User: What surface of the target does this antibody Fv cover?

Expert: It covers a largely helical face of a DUF3606 domain-containing protein from Variovorax, plus adjoining loops, where charged and nonpolar side chains mingle. All structures and binding effects here are computed, not measured.

User: Here are the starting sequences.

Target: MPQNQASSQAESIDVSSTRAVEDLARRFDATPEQIREAVKAVGSRVADVELHLKGTRSASNEQRVDSSP

Binder: VH: QVQLVQSGAEVKKPGSSVKVSCKASGGSLSNYAIHWVRQAPGQGLEWMGIIATAIGTIYYNQRFKGRVTITADESTSTAYMELSSLRSEDTAVYYCARSDDSISTSFVADVWGQGTLVTVSS VL: DIVMTQTPLSLSVTPGQPASISCRSSQSLLLSSGNNYLHWYLQKPGQSPQLLIYEASNRFSGVPDRFSGSGSGTDFTLKISRVEAEDVGVYYCMQTFELAFTFGQGTKLEIK

Co-folded model of the target and the binder:
């Protein structure tokens, strides 16, 4: 299966699916709770969730800026 | 093929600000993240920050101590980086670069702009 | 921040000979999925960086097959099987495992 074709659409996470959350948690070395928190913060697009997790992995990343009001 | 076209070279005085633009031709910004990276003369690459353009989430390198502001305007397919309180050490070429999650979700930058030279001199 | 250390910082290579560049990270760049968030770029003289290898070993579209990447965790290698004149420039490794993203210092490749 061509990888470019499979990921040409924005991949999204269904947070109501325990399996989907657990799979994503394993994929990104996170906990299911971190996945759910990330979705609340940045939405369900997998790329946005991953970028959020990269920020929370860094203990020294105090300057992460949310787009919230 | 998508290209990133940046604004032209600038000469600035210390203490002022500069705003560099980065326009995506051949596509929308909504599917990309845009990095900003700089390179002082004769030096290596330094990552400044990234904007996830679909939701407007922005992450900055703390080395710049809040002097960097990254924004995007989806209607014009243009990202911006503003650096304030300029110092002579900020003389560098400033690049924008996109990552496209259809290639990899690792945020690898696959297309780079041509660079914008900013010279800070008194 | 993750520190990326490249060796050597410069090398001179006879055309047609192999070249090898090392990149070490101060912590592992490997996710449990098996992906290493380590990438290689070439900046030719007077040009913007261009992507060569992503996720340690994947050759980007259009990159000649004489370029290959290997390694995992903290130790990564870029190899050029037969150096050509067009390969001159500065090579950088980059990690996108955690913010802030960081580059190695660069390795300048010259033809002797």
């Amino acid at each position: 299966m061509p990888q470019n074709q499979a990921s040409s659409q924005a991949e999204s996470i269904d947070v109501s699916s325990t399996r989907a959350v657990e799979d994503l948690a394993r994929r990104f070395d996170a906990t299911p709770e971190q996945i759910r928190e990330a979705v609340k913060a940045v939405g369900s697009r997998v790329a946005d969730v991953e970028l959020h997790l990269k920020g929370t992995r860094s203990a020294s990343n105090e300057q992460r800026v949310d787009s919230s009001p | 093929q998508v290209q990133l076209v940046q604004s032209g070279a600038e000469v600035k005085k210390p203490g002022s600000s500069v705003k560099v633009s980065c326009k995506a031709s051949g596509g929308s910004l909504s599917n990309y993240a845009i990095h900003w990276v700089r390179q002082a003369p004769g030096q290596g690459l330094e990552w400044m920050g990234i904007i996830a353009t679909a939701i407007g989430t922005i992450y900055y390198n703390q080395r710049f101590k809040g002097r960097v502001t990254i924004t995007a305007d989806e209607s014009t397919s243009t990202a911006y980086m503003e650096l304030s309180s300029l110092r002579s050490e900020d003389t560098a070429v400033y690049y924008c670069a996109r990552s496209d999650d259809s290639i990899s979700t690792s945020f690898v930058a696959d297309v780079w702009g041509q660079g914008t030279l900013v010279t800070v001199s008194s | 921040d993750i520190v990326m250390t490249q060796t050597p910082l410069s090398l001179s290579v006879t055309p047609g000979q192999p070249a090898s560049i090392s990149c070490r990270s101060s912590q592992s760049l490997l996710l449990s999925s098996g992906n290493n968030y380590l990438h290689w770029y070439l900046q030719k003289p007077g040009q913007s960086p261009q992507l060569l290898i992503y996720e340690a070993s994947n050759r980007f579209s259009g990159v000649p097959d004489r370029f290959s990447g290997s390694g995992s965790g903290t130790d990564f290698t870029l190899k050029i099987s037969r150096v050509e004149a067009e390969d001159v420039g500065v090579y950088y490794c980059m990690q996108t495992f955690e913010l802030a993203f960081t580059f190695g210092q660069g390795t300048k490749l010259e033809i002797k």

How do we read each step?

Expert: Each is compared with the reference, the best design so far. Numbering is sequential along each chain, not an antibody scheme. Binder residues are marked heavy or light; all others are the target's.

User: Does the heavy T57K + light S33Y variant lose affinity for the target?

Expert: No, it gains predicted affinity and becomes the reference. The start has no reliable placement. Now light Y33, in CDR-L1, rests against target R26, while heavy K57, in CDR-H2, grazes V42 and V65. The replacements arrive together, so neither takes sole credit.

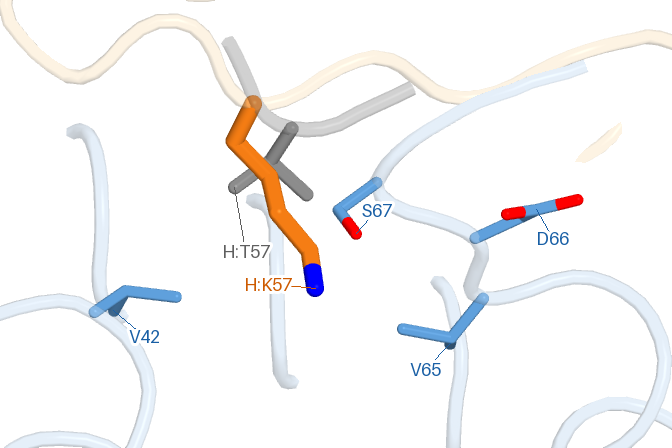
Heavy T57K with target V42, V65, D66 and S67, showing the old side chain in gray, the new in orange and target residues in blue. Throughout, dashed lines are the polar contacts of just the one model drawn; the discussion ignores those that don't recur across predictions.

User: Does heavy F107V weaken or strengthen the association?

Expert: Neither, by prediction, so the reference stays. This CDR-H3 phenylalanine lies across target A47, E50, L51 and K54, whereas valine reaches only K54. The contacts don't explain why that loss is tolerated.

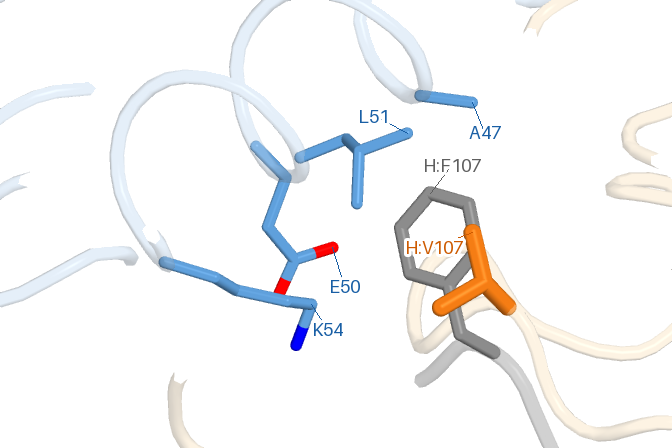
Heavy F107V with target A47, E50, L51 and K54.

User: If you tried heavy I55T, what would you anticipate?

Expert: A decline in predicted binding. This CDR-H2 isoleucine sits against target V42 and D48; threonine keeps only D48. The binder shifts, and heavy D101 loses its salt bridge to R45. A smaller, more polar side chain probably covers V42 poorly.

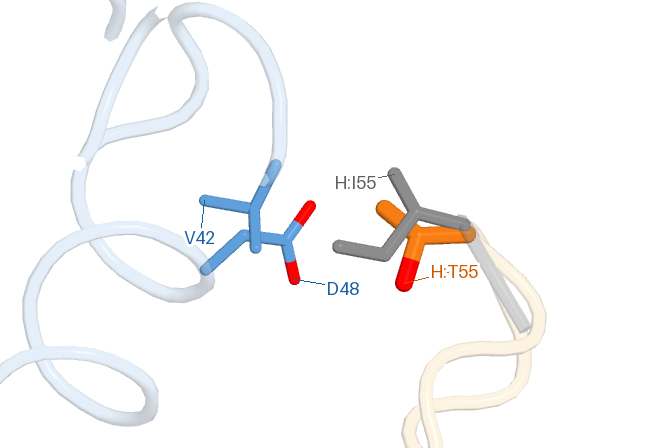
Heavy I55T with target V42 and D48.

User: Predict the outcome of light L99D on complex formation.

Expert: It is predicted to be strongly disfavoured. This CDR-L3 leucine nestles against target L51, K54 and G55, with a hydrogen bond between its backbone and K54's. With aspartate, the binder cannot be placed reliably. Burying a charge beside L51 is a plausible cause.

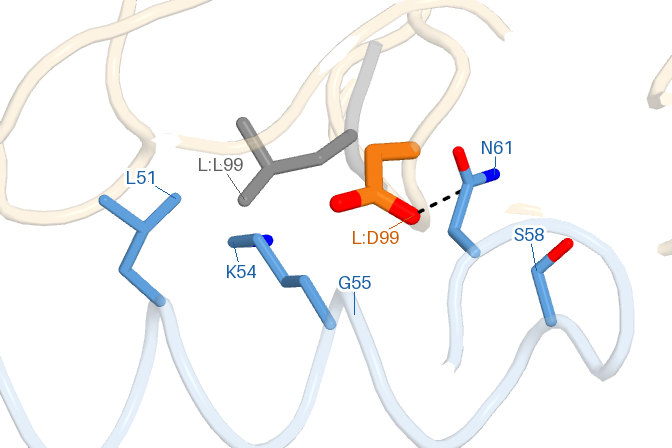
Light L99D with target L51, K54, G55, S58 and N61.

User: What consequence does heavy I55H have for binding?

Expert: Predicted binding becomes weaker. Isoleucine covers target V42 and D48, while histidine yields no dependable arrangement to inspect. Its polar ring may fit that spot badly.

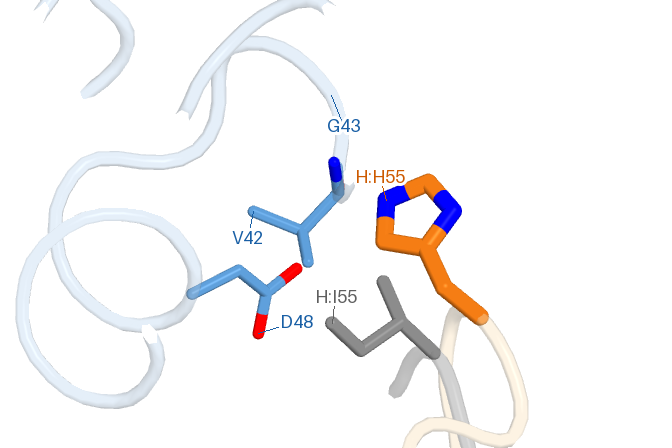
Heavy I55H with target V42, G43 and D48.

User: Would dropping light Y37D from the panel mean missing a better binder?

Expert: Yes, it is predicted to bind better, and becomes the reference. This CDR-L1 tyrosine hydrogen-bonds to target E50 and leans on E50 and K54. Aspartate instead forms a salt bridge with K54, which may explain the gain. The binder also shifts: heavy A54 meets R45, light S32 bonds to R26's backbone, and light L31 leaves F28.

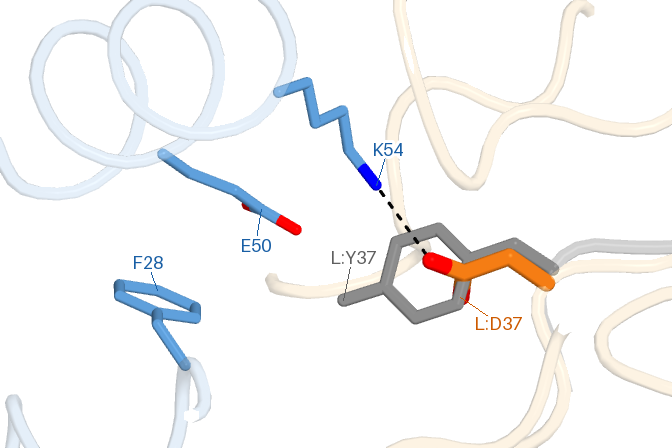
Light Y37D with target F28, E50 and K54.

User: On this reference, does heavy F107V lose affinity?

Expert: Yes, predicted affinity falls sharply. Valine keeps target E50 and L51 but gives up A47 and K54, and light L99 comes off L51. New contacts from heavy Y59, S104 and S106 don't compensate. The ring may matter more once light Y37 is absent from E50 and K54.

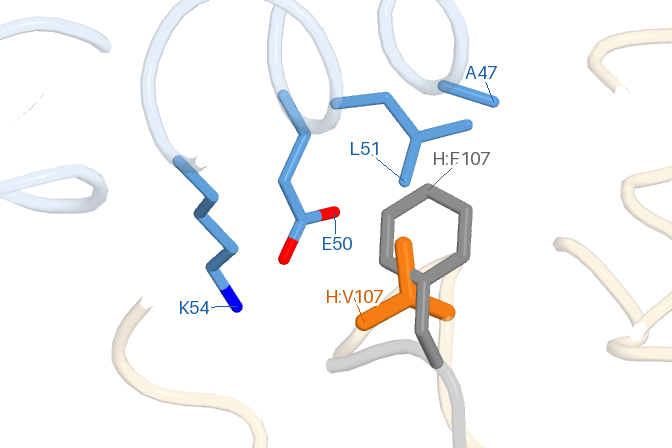
Heavy F107V with target A47, E50, L51 and K54.

User: And does heavy I55T weaken or strengthen the association here?

Expert: It weakens the modelled association again. Threonine only brushes target V42 and D48, where isoleucine sits snugly, suggesting a need for nonpolar bulk.

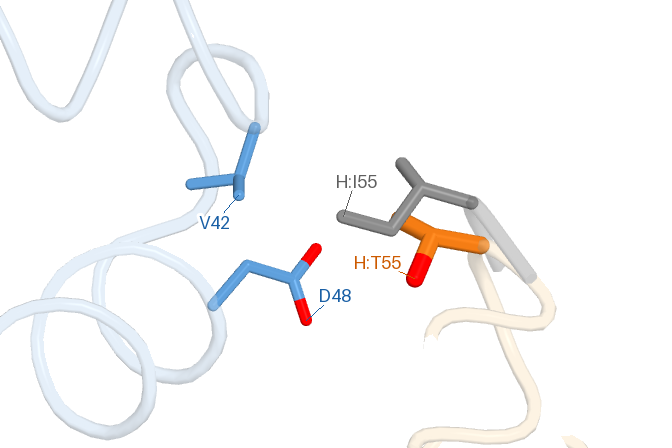
Heavy I55T with target V42 and D48.

User: What would you anticipate from heavy A33Y?

Expert: An improvement in predicted binding, making this the reference. Alanine, in CDR-H1, has no lasting target contact. Tyrosine reaches A47 and L51 and hydrogen-bonds to D48, probably filling unused space. Elsewhere, heavy Y59 gains contact with H52, light F97 with K54 and light E98 with N61, while heavy A54 leaves R45 and light S32 loses its bond to R26.

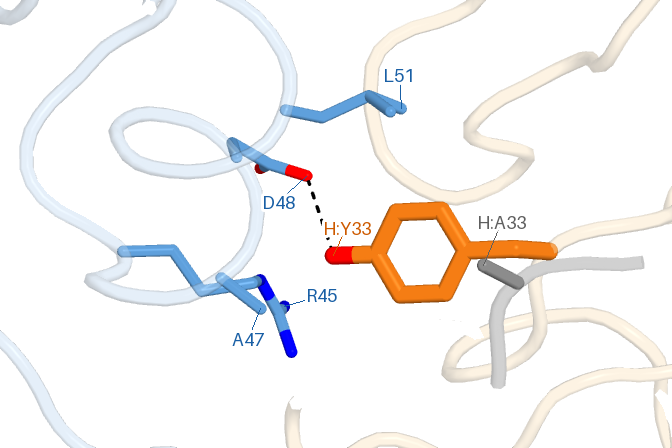
Heavy A33Y with target R45, A47, D48 and L51.

User: Predict how light L31F affects complex formation.

Expert: It is predicted to leave it unaffected, so the reference stands. Either side chain at this CDR-L1 position lies against target F28 and D29, so the ring finds no new partner. Heavy K57 loses its packing against S68.

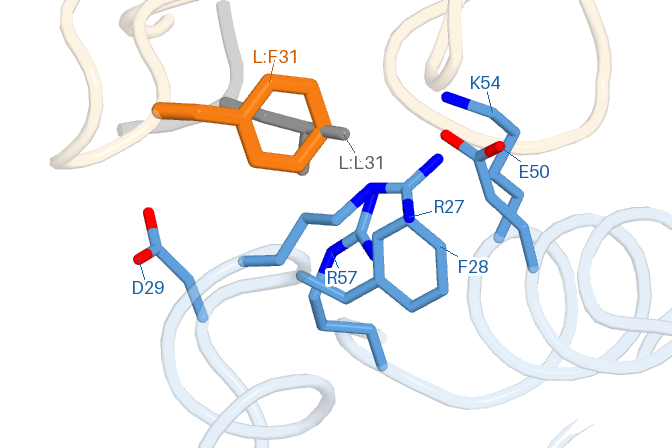
Light L31F with target R27, F28, D29, E50, K54 and R57.

User: What consequence does light E98Q have?

Expert: Essentially none for predicted binding. This CDR-L3 glutamate touches and hydrogen-bonds to target N61; glutamine rests on S58 instead. Light L99 gains a backbone bond to S58, while heavy K57 and I58 lose links to S68. The changes may cancel.

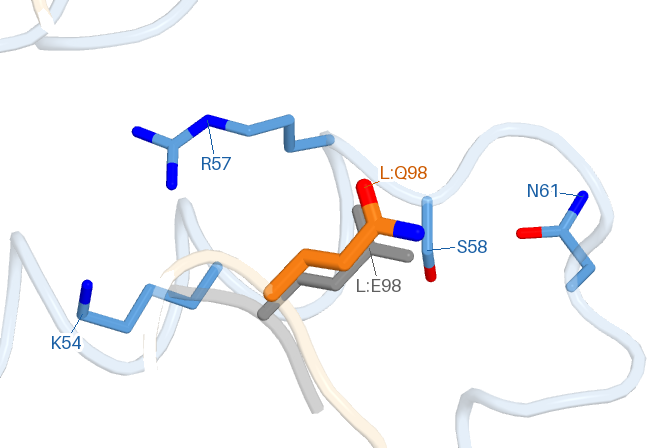
Light E98Q with target K54, R57, S58 and N61.

User: Would dropping light L31Y mean missing a better binder?

Expert: No, it is expected to bind about the same. Tyrosine keeps leucine's contacts with target F28 and D29 and adds a hydrogen bond to K54, while heavy Q62 leaves V65 and D66. A new hydrogen bond may gain little when it replaces one to water.

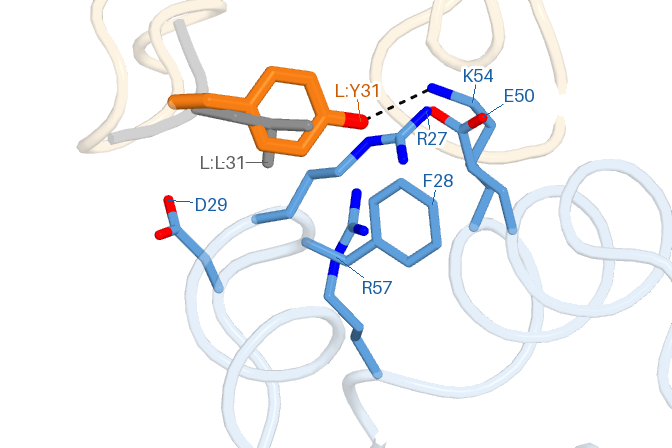
Light L31Y with target R27, F28, D29, E50, K54 and R57.

User: Does the light A100V variant lose affinity?

Expert: No, predicted affinity is preserved, and the reference stays. Alanine, in CDR-L3, skims target V65, and valine skims R64 and V65, apparently too loosely to matter. Heavy I58 loses a backbone bond to S68.

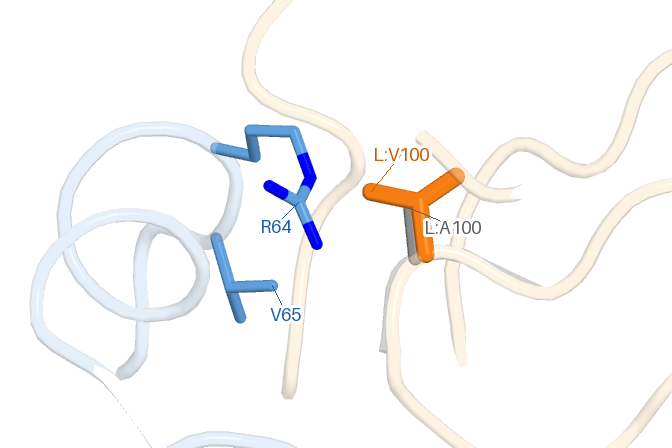
Light A100V with target R64 and V65.

User: Does light D37Y weaken or strengthen the association?

Expert: It strengthens the modelled association, and the restored tyrosine enters the reference. Aspartate pairs with target K54 but also lies near the like-charged E50. Tyrosine removes that likely repulsion, touching and hydrogen-bonding to E50. The binder shifts: heavy Y33 settles on R45 and D48, heavy N31's backbone bonds to R45, and heavy K57 leaves V42 and S68. Heavy Y33, absent when aspartate came out ahead, may explain the reversal.

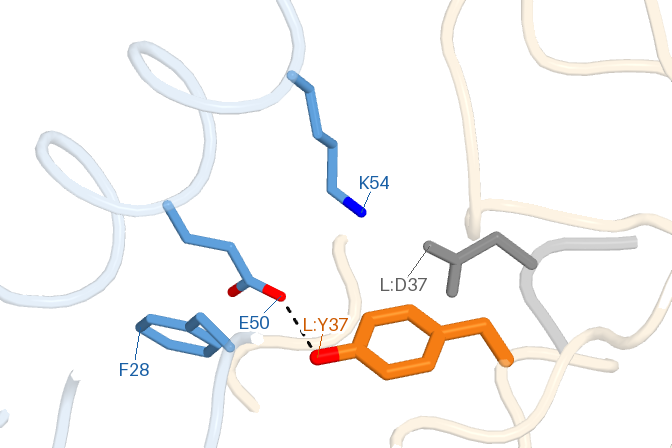
Light D37Y with target F28, E50 and K54.

User: If you tried heavy N31E, what would you anticipate?

Expert: Essentially no change in predicted binding, so asparagine stays. Both residues at this CDR-H1 position make a backbone hydrogen bond to target R45, and glutamate adds no salt bridge.

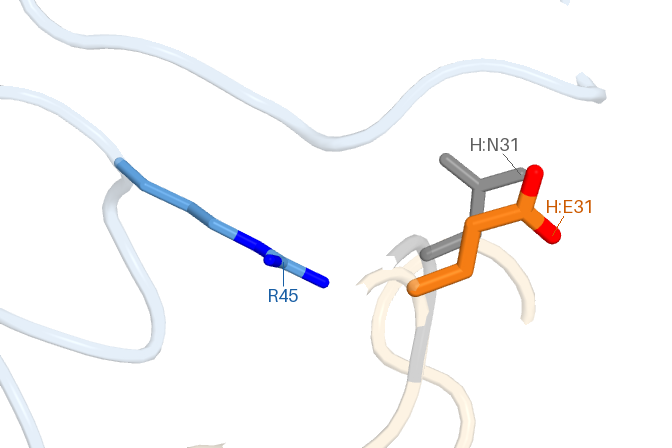
Heavy N31E with target R45.

User: Predict the outcome of heavy I55N + heavy Y59W on complex formation.

Expert: It is predicted to be disfavoured. Asparagine trades isoleucine's packing against target V42 and D48 for a hydrogen bond to D48. Also in CDR-H2, tyrosine covers L51, H52 and G55, whereas tryptophan covers D48 and L51. The binder moves, bringing heavy K57 to V42 and light F97 to R57, but loosening CDR-H1's hold on R45 and D48. Either replacement could be responsible.

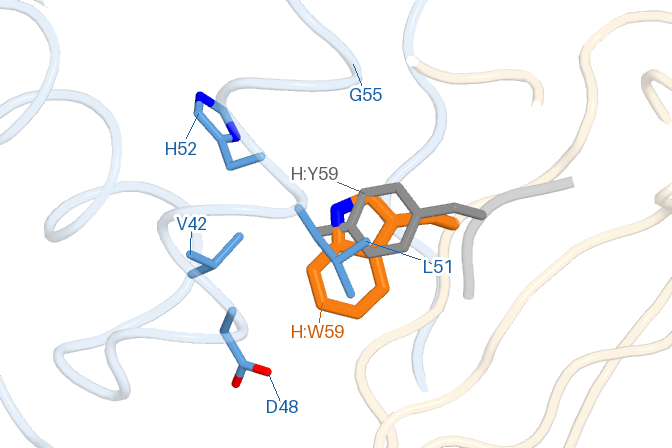
Heavy Y59W with target V42, D48, L51, H52 and G55.

User: What consequence does heavy T105M + light L99N have?

Expert: Predicted binding becomes weaker. In CDR-H3, threonine hydrogen-bonds to target R27, which methionine hardly reaches. Asparagine exchanges leucine's packing against K54 for backbone hydrogen bonds to K54 and N61. Heavy Y33 loses packing against R45 and D48, though heavy K57, light Y37 and light F97 gain contacts. The two replacements' effects can't be separated.

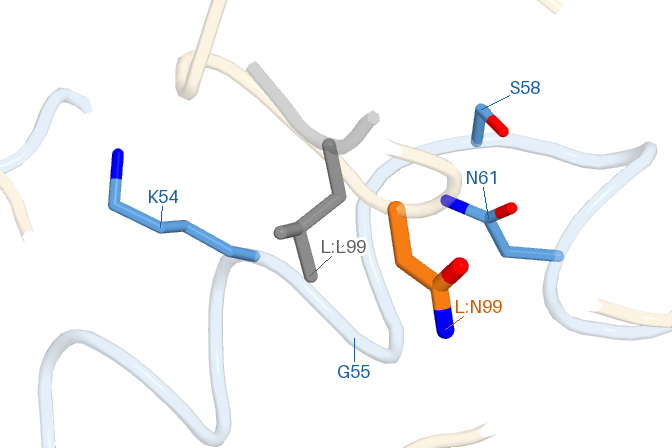
Light L99N with target K54, G55, S58 and N61.

User: Which design is best overall?

Expert: The one carrying heavy A33Y + heavy T57K + light S33Y, with light Y37 as at the start. Its predicted binding is far better than the starting design's, and its interface is modelled with confidence.

Its sequence: VH: QVQLVQSGAEVKKPGSSVKVSCKASGGSLSNYYIHWVRQAPGQGLEWMGIIATAIGKIYYNQRFKGRVTITADESTSTAYMELSSLRSEDTAVYYCARSDDSISTSFVADVWGQGTLVTVSS VL: DIVMTQTPLSLSVTPGQPASISCRSSQSLLLSYGNNYLHWYLQKPGQSPQLLIYEASNRFSGVPDRFSGSGSGTDFTLKISRVEAEDVGVYYCMQTFELAFTFGQGTKLEIK

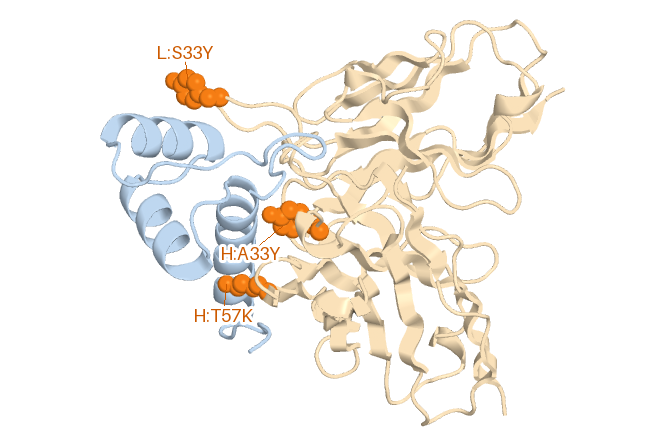
The whole final complex, with the target pale blue, the binder pale orange and side chains that differ from the start as orange spheres.

User: What does this target want from a binder?

Expert: The predictions favour aromatic and aliphatic cover over the target helix from A47 to G55. Heavy Y33, I50, Y59 and F107 surround L51, while heavy F107, light L99 and light F101 lie against K54. Tyrosine suits places where packing and hydrogen bonding combine: heavy Y33 at R45 and D48 and, with that residue present, light Y37 at E50.

Around this centre, they favour a branched nonpolar side chain at heavy 55 for V42. The best design also pairs heavy D101 with R45 and heavy T105 with R27. Heavy K57, bonded to H52, and light Y33, against R26, are supported only as a pair. The replacements tried at heavy 31 and light 31, 98 and 100 make little difference.

The predictions argue against polar replacements at heavy 55, aspartate at light 99 and shrinking heavy F107, which is tolerated in one setting but very costly in another. They favour keeping that nonpolar cover intact and rechecking a position whenever the rest of the interface changes.